# Fitting a nanobody to a strand surface of cyclic pyranopterin monophosphate synthase

A surface that mixes greasy side chains with charged ones is awkward to bind. Covering the nonpolar atoms also strips water from their polar neighbours, which then need new partners. This site on bacterial cyclic pyranopterin monophosphate synthase posed that problem, with isoleucine and methionine lying among serines, threonines, aspartates and arginines on several strands and their adjoining loops.

Target sequence: MRPRSGAAQSRPRPASPGIRLRAASATSTTPWWDRRSPVAVDEPRPNLTHLDASGRPRMVDVGEKPETDRTATASGSIHMAAATLRAVRSHAIAKGDVLAVAQTAAIMAAKRTWELVPMCHPLLLSGIHADFIDDGATMLTLSVTVRTRGRTGVEMEALTAVSVGLLTVYDMCKAIDRGMTIGNVRLDVKEGGQSGTWRRDAAP

Starting nanobody (VHH, 116 residues): QLQLVESGGGLVQAGGSMRLSCAASGTSFINFMGWHRQAPGKQRELVAKIDDIGIYYDDSVKGRFTISRDNTKNTVYLQMNSLKVEDTAVYYCAALAFLPRLKLYWGQGTQVTVSS

Here is the predicted structure of the unmutated complex.
Amino acid sequence: MRPRSGAAQSRPRPASPGIRLRAASATSTTPWWDRRSPVAVDEPRPNLTHLDASGRPRMVDVGEKPETDRTATASGSIHMAAATLRAVRSHAIAKGDVLAVAQTAAIMAAKRTWELVPMCHPLLLSGIHADFIDDGATMLTLSVTVRTRGRTGVEMEALTAVSVGLLTVYDMCKAIDRGMTIGNVRLDVKEGGQSGTWRRDAAP
Amino acid sequence: QLQLVESGGGLVQAGGSMRLSCAASGTSFINFMGWHRQAPGKQRELVAKIDDIGIYYDDSVKGRFTISRDNTKNTVYLQMNSLKVEDTAVYYCAALAFLPRLKLYWGQGTQVTVSS
Repeated sequence: MRPRSGAAQSRPRPASPGIRLRAASATSTTPWWDRRSPVAVDEPRPNLTHLDASGRPRMVDVGEKPETDRTATASGSIHMAAATLRAVRSHAIAKGDVLAVAQTAAIMAAKRTWELVPMCHPLLLSGIHADFIDDGATMLTLSVTVRTRGRTGVEMEALTAVSVGLLTVYDMCKAIDRGMTIGNVRLDVKEGGQSGTWRRDAAP
Repeated sequence: QLQLVESGGGLVQAGGSMRLSCAASGTSFINFMGWHRQAPGKQRELVAKIDDIGIYYDDSVKGRFTISRDNTKNTVYLQMNSLKVEDTAVYYCAALAFLPRLKLYWGQGTQVTVSS
């Protein structure tokens, strides 16, 4: 697992190492995705496993499930003033590298998810990768992929990592921008386990 | 593979109008679509974008440019009114999508030239 900030944002100005966008190569009822739906099964598989027969929460029993390789990727965004994003990209925030600190926080949060989400099992994670990309103006997006070999998936670990990473961006920048908004924290893909692959797609 | 194809650029006199189109095909889930521009000798900058939260415009184009989306055709438009010589640039369609990593995709660009 490499915790380095998703990257590269570069420039050769001795003052401008990473503003350069990744070149090249980023909506309604219309499918903008050509991706076939990962939900190939015709029978709904309701996931009411967090409830007992009376409808009360319970922790999912996973003792019978085989250990498999499992991954999940989640993403979320934080919207900010353009001046705030410029300060982040130019390393003008006094606490240091906002993105590197937030990446570290996301990784730590993934590992501690079972302490925060009451129905999650403790898991040994085999990999955590966090990556930031911005829109060049007012939005940062954080994507976190988590891997494990185990009996349950890592969707909540990915979602928690994104959430805490974005809270860390907020905390480090709030002195200059209290109006930032975190949103669109969502699962993008999960792989492995008996339920197979699920991918977010646009409506058909 | 996400592909973005721009159309609609060209030459226009100052004060005129022009509409750009960008069609997306072969796509996964798209977090946003928008337009950037790059004038000679300058860095590429975001002009306008549309996502599921709302619409953003750079201050230099507010009130003159309008972005819109036709979801039935996977197409985003940039209506540019009251054009100024300073709007001269190559305009690029951009989309942020996850495949399998978060990535910003770009079209080939279309030249917009505003003559005085």

All structures and binding effects described here were computed, and none was measured. Numbering runs sequentially along each chain and follows no antibody scheme. Every replacement was made in the nanobody, starting from the current lead, meaning the best design up to that step.

## 1. Ser28Thr and Asp52Ala

Ser28 in CDR1 had no lasting contact with the target, while Asp52 in CDR2 hydrogen-bonded to target Asn184. The double replacement was predicted to bind worse and was dropped. The variant could not be placed reliably on the target, so loss of the Asp52 bond was only a possible cause, and neither change could be blamed alone.

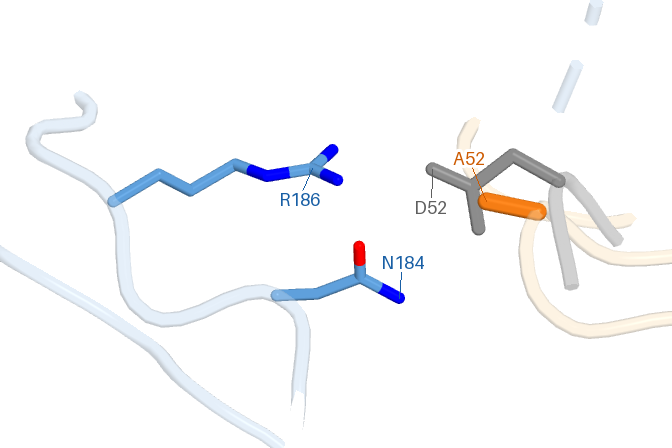
Asp52Ala near target Asn184 and Arg186, with the variant laid onto the earlier pose, the old side chain gray, the new one orange and target residues blue. The close-ups each come from a single predicted structure, whose polar contacts are dashed; a bond that most other predictions lack is treated as absent in the text.

## 2. Asn31Asp

Asn31 in CDR1 had no regular partner on the target. Giving it a negative charge left predicted affinity about the same, and the starting design stayed. In a shifted pose, Asp31 formed a salt bridge with target Arg186, and binder Arg101 formed another with target Asp131. The cost of dehydrating these charges may have cancelled their attraction.

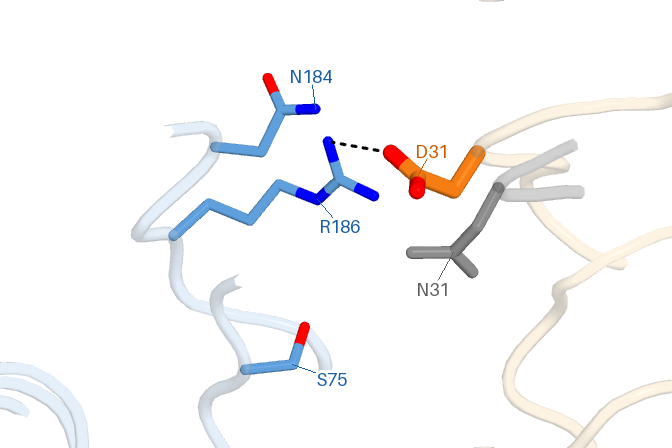
Asn31Asp with target Ser75, Asn184 and Arg186.

## 3. Asn31His

The same unengaged Asn31 was replaced with histidine. Predicted affinity rose, and this became the current lead. His31 hydrogen-bonded to target Asp188, and the pose shifted so that the backbones of binder Thr27 and Phe29 bonded to those of target Ala202 and Arg200, respectively. The gain may have come from both the imidazole's bond and the new seating of CDR1.

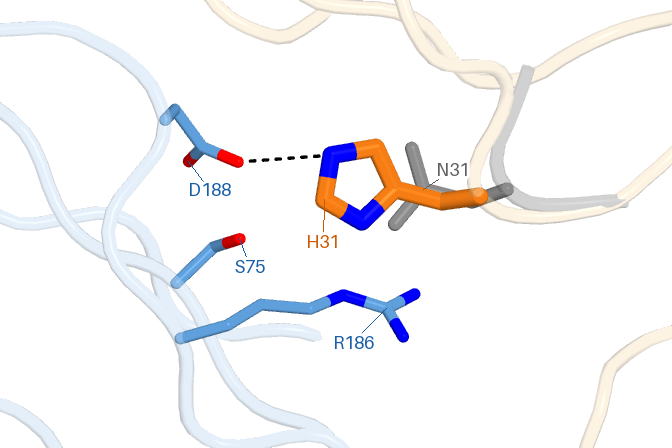
Asn31His with target Ser75, Arg186 and Asp188.

## 4. Ile30Tyr

Ile30, also in CDR1, made no consistent target contact. Tyrosine was favored by the calculation and carried forward.

Tyr30 itself only grazed target Asn184 and Arg186, but the pose moved again. The hydrogen bonds gained in step 3 disappeared, binder His31 now packed against and hydrogen-bonded to target Ser75, and binder Thr27 rested on target Asp201. The benefit was probably indirect, arising from how the loop sat.

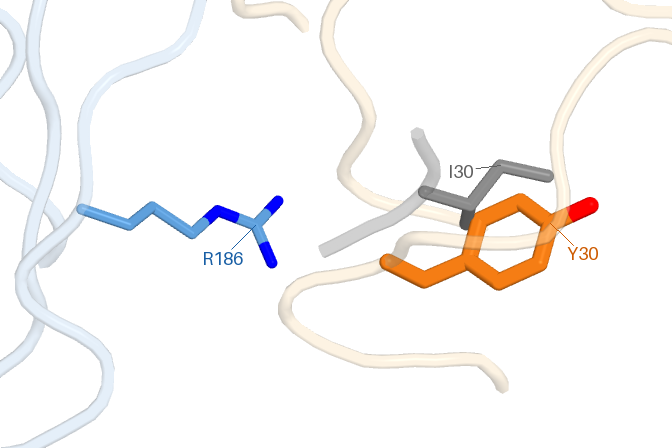
Ile30Tyr beside target Arg186.

## 5. Asp51Leu

Asp51 in CDR2 lay against target His79. With leucine there, the nanobody was predicted to bind far worse, and the current lead was retained. No dependable pose emerged, leaving no contacts to interpret. Leucine branches much as aspartate does but cannot accept side-chain hydrogen bonds, which suggested that the carboxylate mattered, perhaps in organizing CDR2.

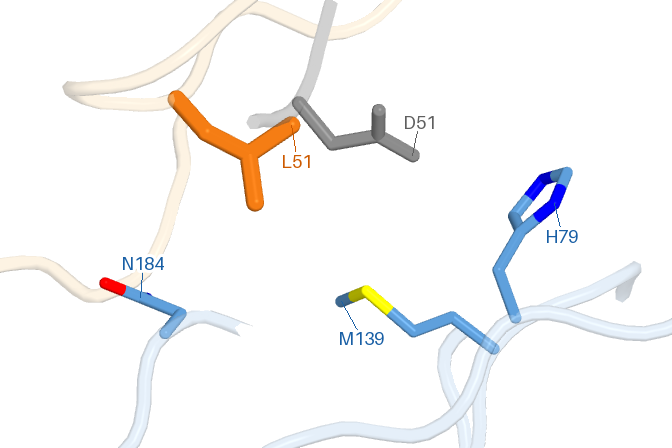
Asp51Leu with target His79, Met139 and Asn184.

## 6. Phe29Ser

Phe29 in CDR1 packed against target Arg186, Arg200 and Asp201, with a backbone hydrogen bond to Asp201. The serine variant was predicted to bind better and became the current lead.

Ser29 kept the contacts with target Arg200 and Asp201 and hydrogen-bonded to Arg186. The pose shifted, and binder Thr27 lost its packing on target Asp201. A small hydroxyl plausibly suited this highly charged patch better than a bulky nonpolar ring.

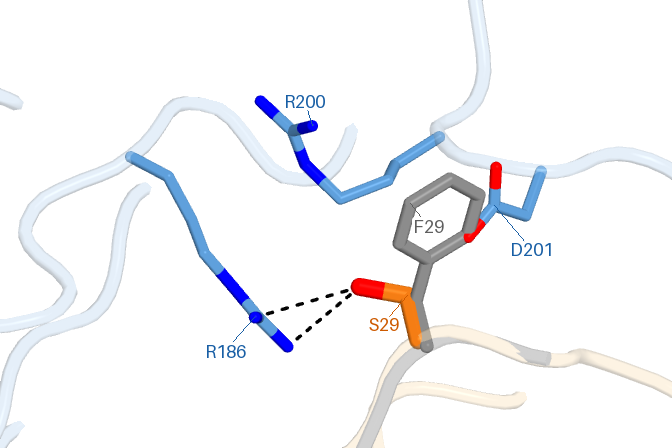
Phe29Ser with target Arg186, Arg200 and Asp201.

## 7. Ile53His

Ile53 in CDR2 rested on target His79. Predicted affinity fell with histidine, so isoleucine stayed. His53 still touched target His79 and added a hydrogen bond to target Thr181, while binder Asp51 gained contact with target Met139. These contacts did not explain the decline, although a rigid polar ring may have been costly to accommodate.

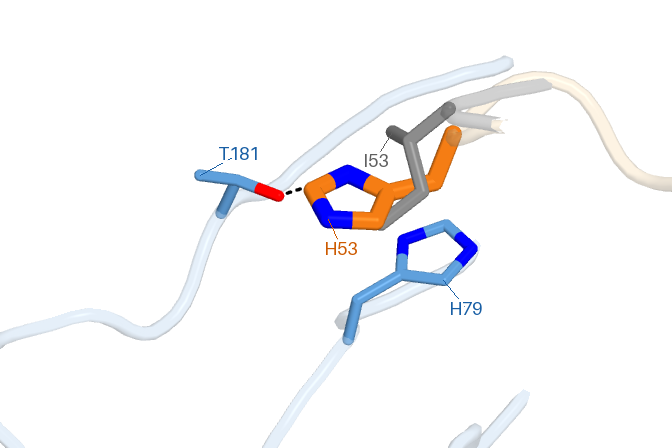
Ile53His with target His79 and Thr181.

## 8. Gly26Lys and Leu96Phe

Gly26 in CDR1 only brushed target Ala203, whereas Leu96 in CDR3 packed against target Ile133 and Thr141. The pair was strongly disfavored by the calculation and discarded.

Lys26 found no stable partner. Phe96 kept the leucine's contacts and spread onto target Asp134, Asp135 and Met139. Among changes elsewhere, binder Ser29 left target Arg200 and exchanged its side-chain bond to Arg186 for a backbone one. The larger ring may have disturbed the fit, but losing a flexible glycine could also have hurt.

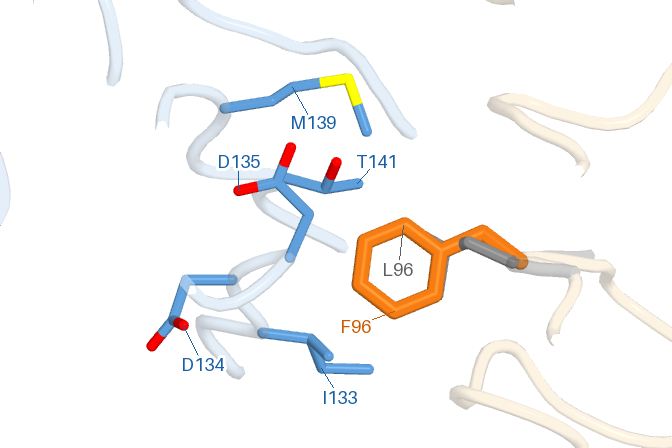
Leu96Phe with target Ile133, Asp134, Asp135, Met139 and Thr141.

## 9. His31Tyr

In the current lead, His31 hydrogen-bonded to target Ser75, Ser77 and Asn184, and its packing extended to Gly76, Thr141 and Arg186. The tyrosine variant was predicted to bind worse and was set aside. Tyr31 preserved much of the packing but bonded to target Arg186 and Asp188 instead. Its longer side chain probably overshot the partners that histidine had reached.

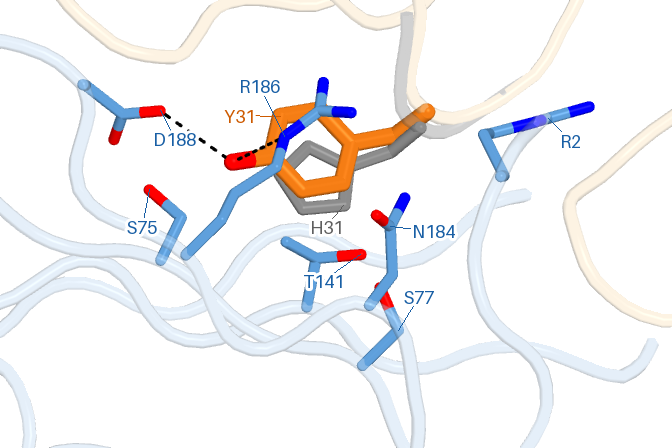
His31Tyr with target residues including Ser75, Ser77, Asn184, Arg186 and Asp188.

## 10. His31Ile and Phe98Val

His31 held the polar network around target Ser75, Ser77 and Asn184, and Phe98 in CDR3 covered target Thr73, Asp188 and Val189. Predicted affinity rose when both were replaced, and both replacements entered the current lead.

Ile31 packed against target Thr141, and Val98 against target Ser75 and Asp188. Binder Leu99 gained contact with target Thr73 and Asp188, and framework Leu46 with target Asp135. The histidine's bonds were lost, as were a few other contacts, including the backbone bond from binder Ser29 to target Asp201. Removing the rings may have let aliphatic side chains settle onto the strands, but neither replacement was tested alone.

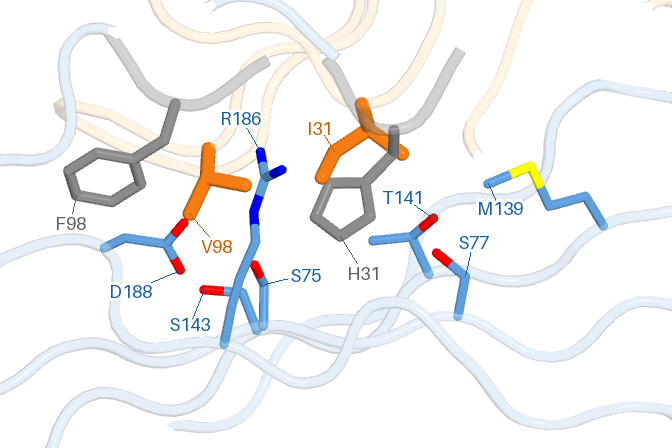
His31Ile and Phe98Val with target residues including Ser75, Ser77, Thr141 and Asp188.

## 11. Ser29Thr and Leu96His

Ser29 hydrogen-bonded to target Arg186 and touched Arg200, while Leu96 sat on target Ile133 and Thr141. Predicted affinity fell sharply, and neither replacement was kept.

Thr29 bonded to the backbone of target Arg200 in place of Arg186. His96 had the same neighbours as leucine, and binder Leu46 lost contact with target Asp135. A polar ring against target Ile133 was a plausible liability, consistent with step 8 if this position preferred a medium-sized aliphatic group. However, a second replacement clouded the result both times.

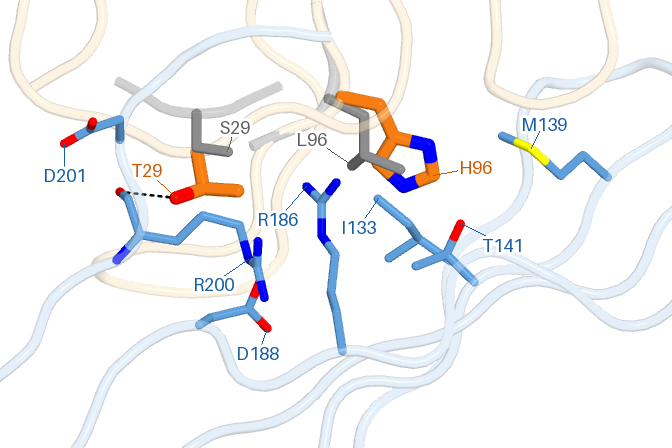
Ser29Thr and Leu96His with target residues including Ile133, Thr141, Arg186 and Arg200.

## 12. Phe32Ile

Phe32 in CDR1 lay across target Asp135 and Met139. The isoleucine variant was predicted to bind far worse, so phenylalanine remained.

Ile32 touched the same residues, but binder Ser29, Ile31 and Leu46 lost their packing on target Arg200, Thr141 and Asp135, respectively. New contacts from binder Lys49 and Leu102 did not compensate. The flat ring probably supported the surrounding interface in a way that a smaller, branched group could not.

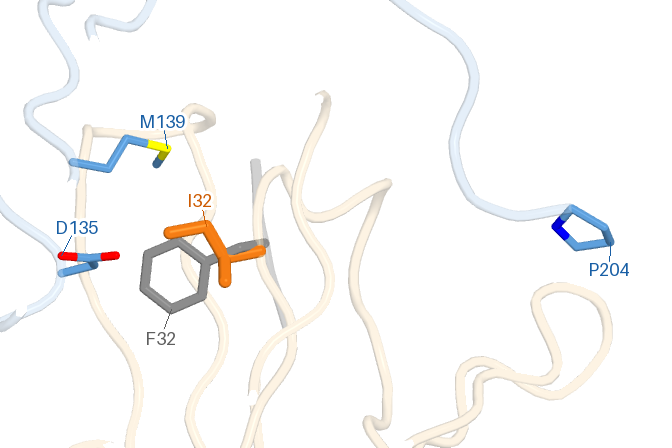
Phe32Ile with target Asp135, Met139 and Pro204.

## 13. Val98Asn

Val98 contacted target Ser75 and Asp188. The calculation was essentially indifferent to asparagine, and valine was retained. Asn98 hydrogen-bonded to target Ser143 and Asp188, but neighbouring binder Leu99 came away from target Thr73, Asp188 and Val189. Polar bonding appeared to have been traded for packing of similar value.

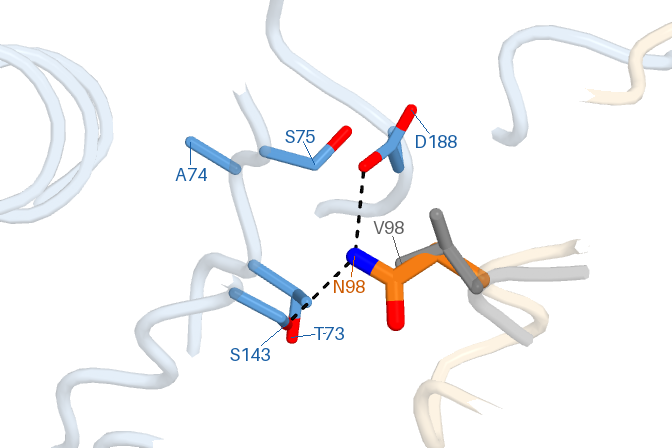
Val98Asn with target Thr73, Ala74, Ser75, Ser143 and Asp188.

## 14. Ile53Gln

Ile53 still leaned on target His79. With glutamine, predicted affinity hardly moved, and the current lead stood. Gln53 kept that contact and hydrogen-bonded to target Thr181, as histidine had in step 7. Neither variant came out ahead with this bond, though glutamine's flexibility may have made it the easier one to tolerate.

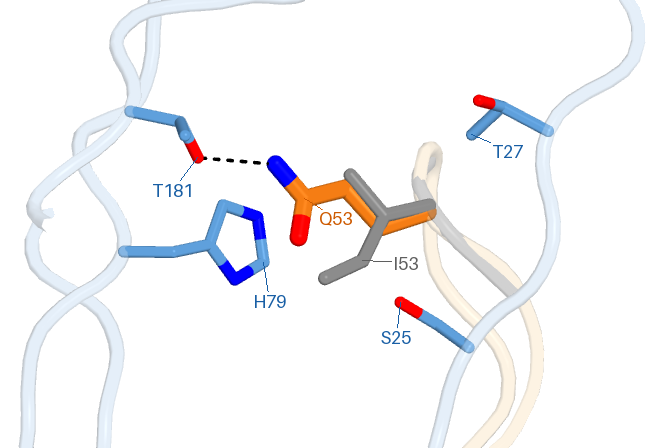
Ile53Gln with target Ser25, Thr27, His79 and Thr181, the old binder laid onto the new pose.

## 15. Asp51Ser

By this point Asp51 packed against target Met139. Serine was heavily disfavored by the calculation and was not adopted. Ser51 had no persistent target contact, and adjacent binder Asp52 lost both its hydrogen bond to target His79 and its packing on Asn184. Since a nonpolar and a small polar replacement had both fared badly, the carboxylate likely helped position this part of CDR2.

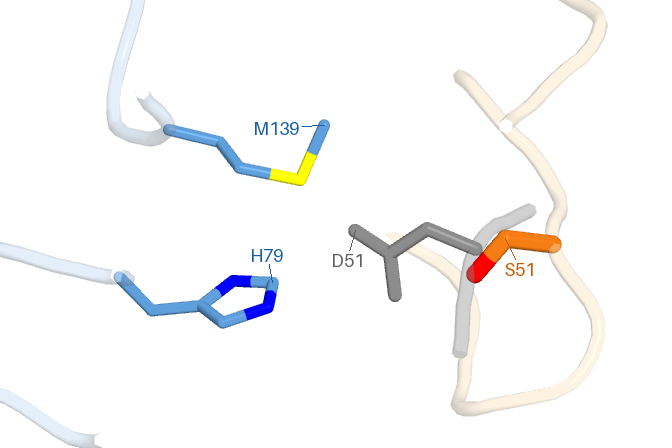
Asp51Ser with target His79 and Met139.

## 16. Ile31Thr

Ile31 rested against target Thr141. The threonine variant was predicted to bind worse, and isoleucine stayed. Thr31 only skimmed target Met139 and Thr141, although binder Leu102 gained contact with the latter. Threonine keeps isoleucine's branching but is shorter and more polar, so reduced nonpolar packing was the likely cost.

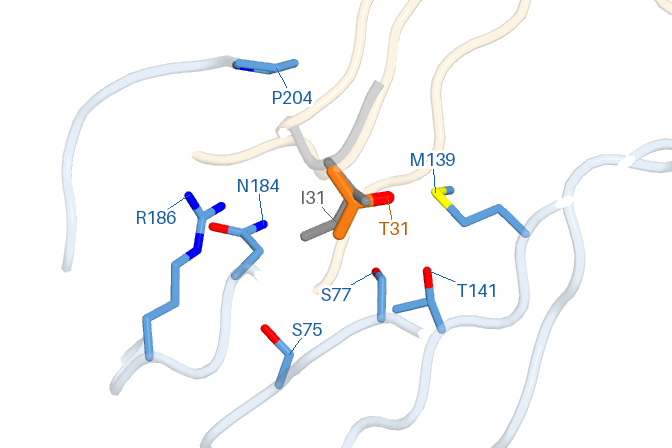
Ile31Thr with target residues including Ser75, Ser77, Met139 and Thr141.

## 17. Thr27Glu

Binder Thr27 in CDR1 made only glancing contact with target Asp201. Predicted affinity was about unchanged with glutamate, and the replacement was not carried forward. Glu27 had no sustained target contact, so its charge presumably stayed in water, where it mattered little.

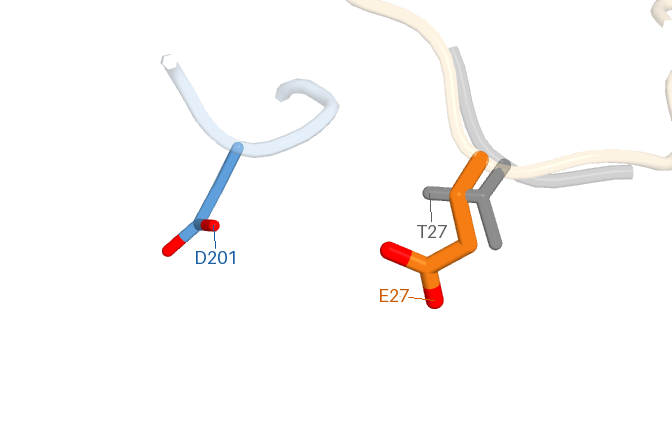
Thr27Glu near target Asp201.

## The resulting design

The best design overall came from step 10 and was predicted to bind far better than the start, with a confidently modelled interface. Its net replacements were Phe29Ser, Ile30Tyr, Asn31Ile and Phe98Val.

Final sequence: QLQLVESGGGLVQAGGSMRLSCAASGTSSYIFMGWHRQAPGKQRELVAKIDDIGIYYDDSVKGRFTISRDNTKNTVYLQMNSLKVEDTAVYYCAALAVLPRLKLYWGQGTQVTVSS

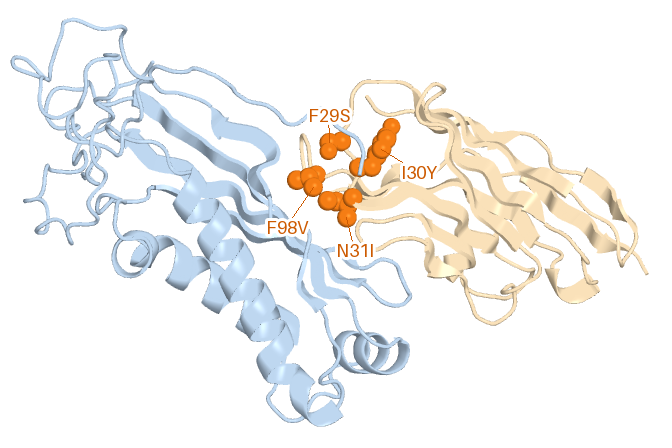
The whole final complex, with the target pale blue, the binder pale orange and side chains that differ from the start as orange spheres.

## What the predictions favored

At the centre, the predictions favored closely fitted nonpolar groups: binder Phe32 on target Asp135 and Met139, Ile31 on target Thr141, and Leu96 and Leu102 on target Ile133. Single replacements supported an aromatic ring at position 32 and isoleucine over threonine at 31, while the case for Leu96 rested on paired changes. Nearby, binder Val98 and Leu99 covered the patch around target Asp188, with asparagine tolerated at 98.

Around this packing, the favored design supplied polar partners. Binder Ser29 and the Tyr30 backbone bonded to target Arg186, and Asp52 to target His79, with aspartate strongly preferred at binder position 51. Target Asp135 received a salt bridge from binder Lys49 and a bond to its backbone from His36, while target Asp131 paired with binder Arg101. Those last three binder positions were never varied.

The predictions argued against removing the binder's Asp51 carboxylate or Phe32 ring, against histidine at 53, and more tentatively against rings at 96. They also gave little reason to chase polar contacts for their own sake, since new salt bridges and hydrogen bonds repeatedly left predicted affinity level or lower.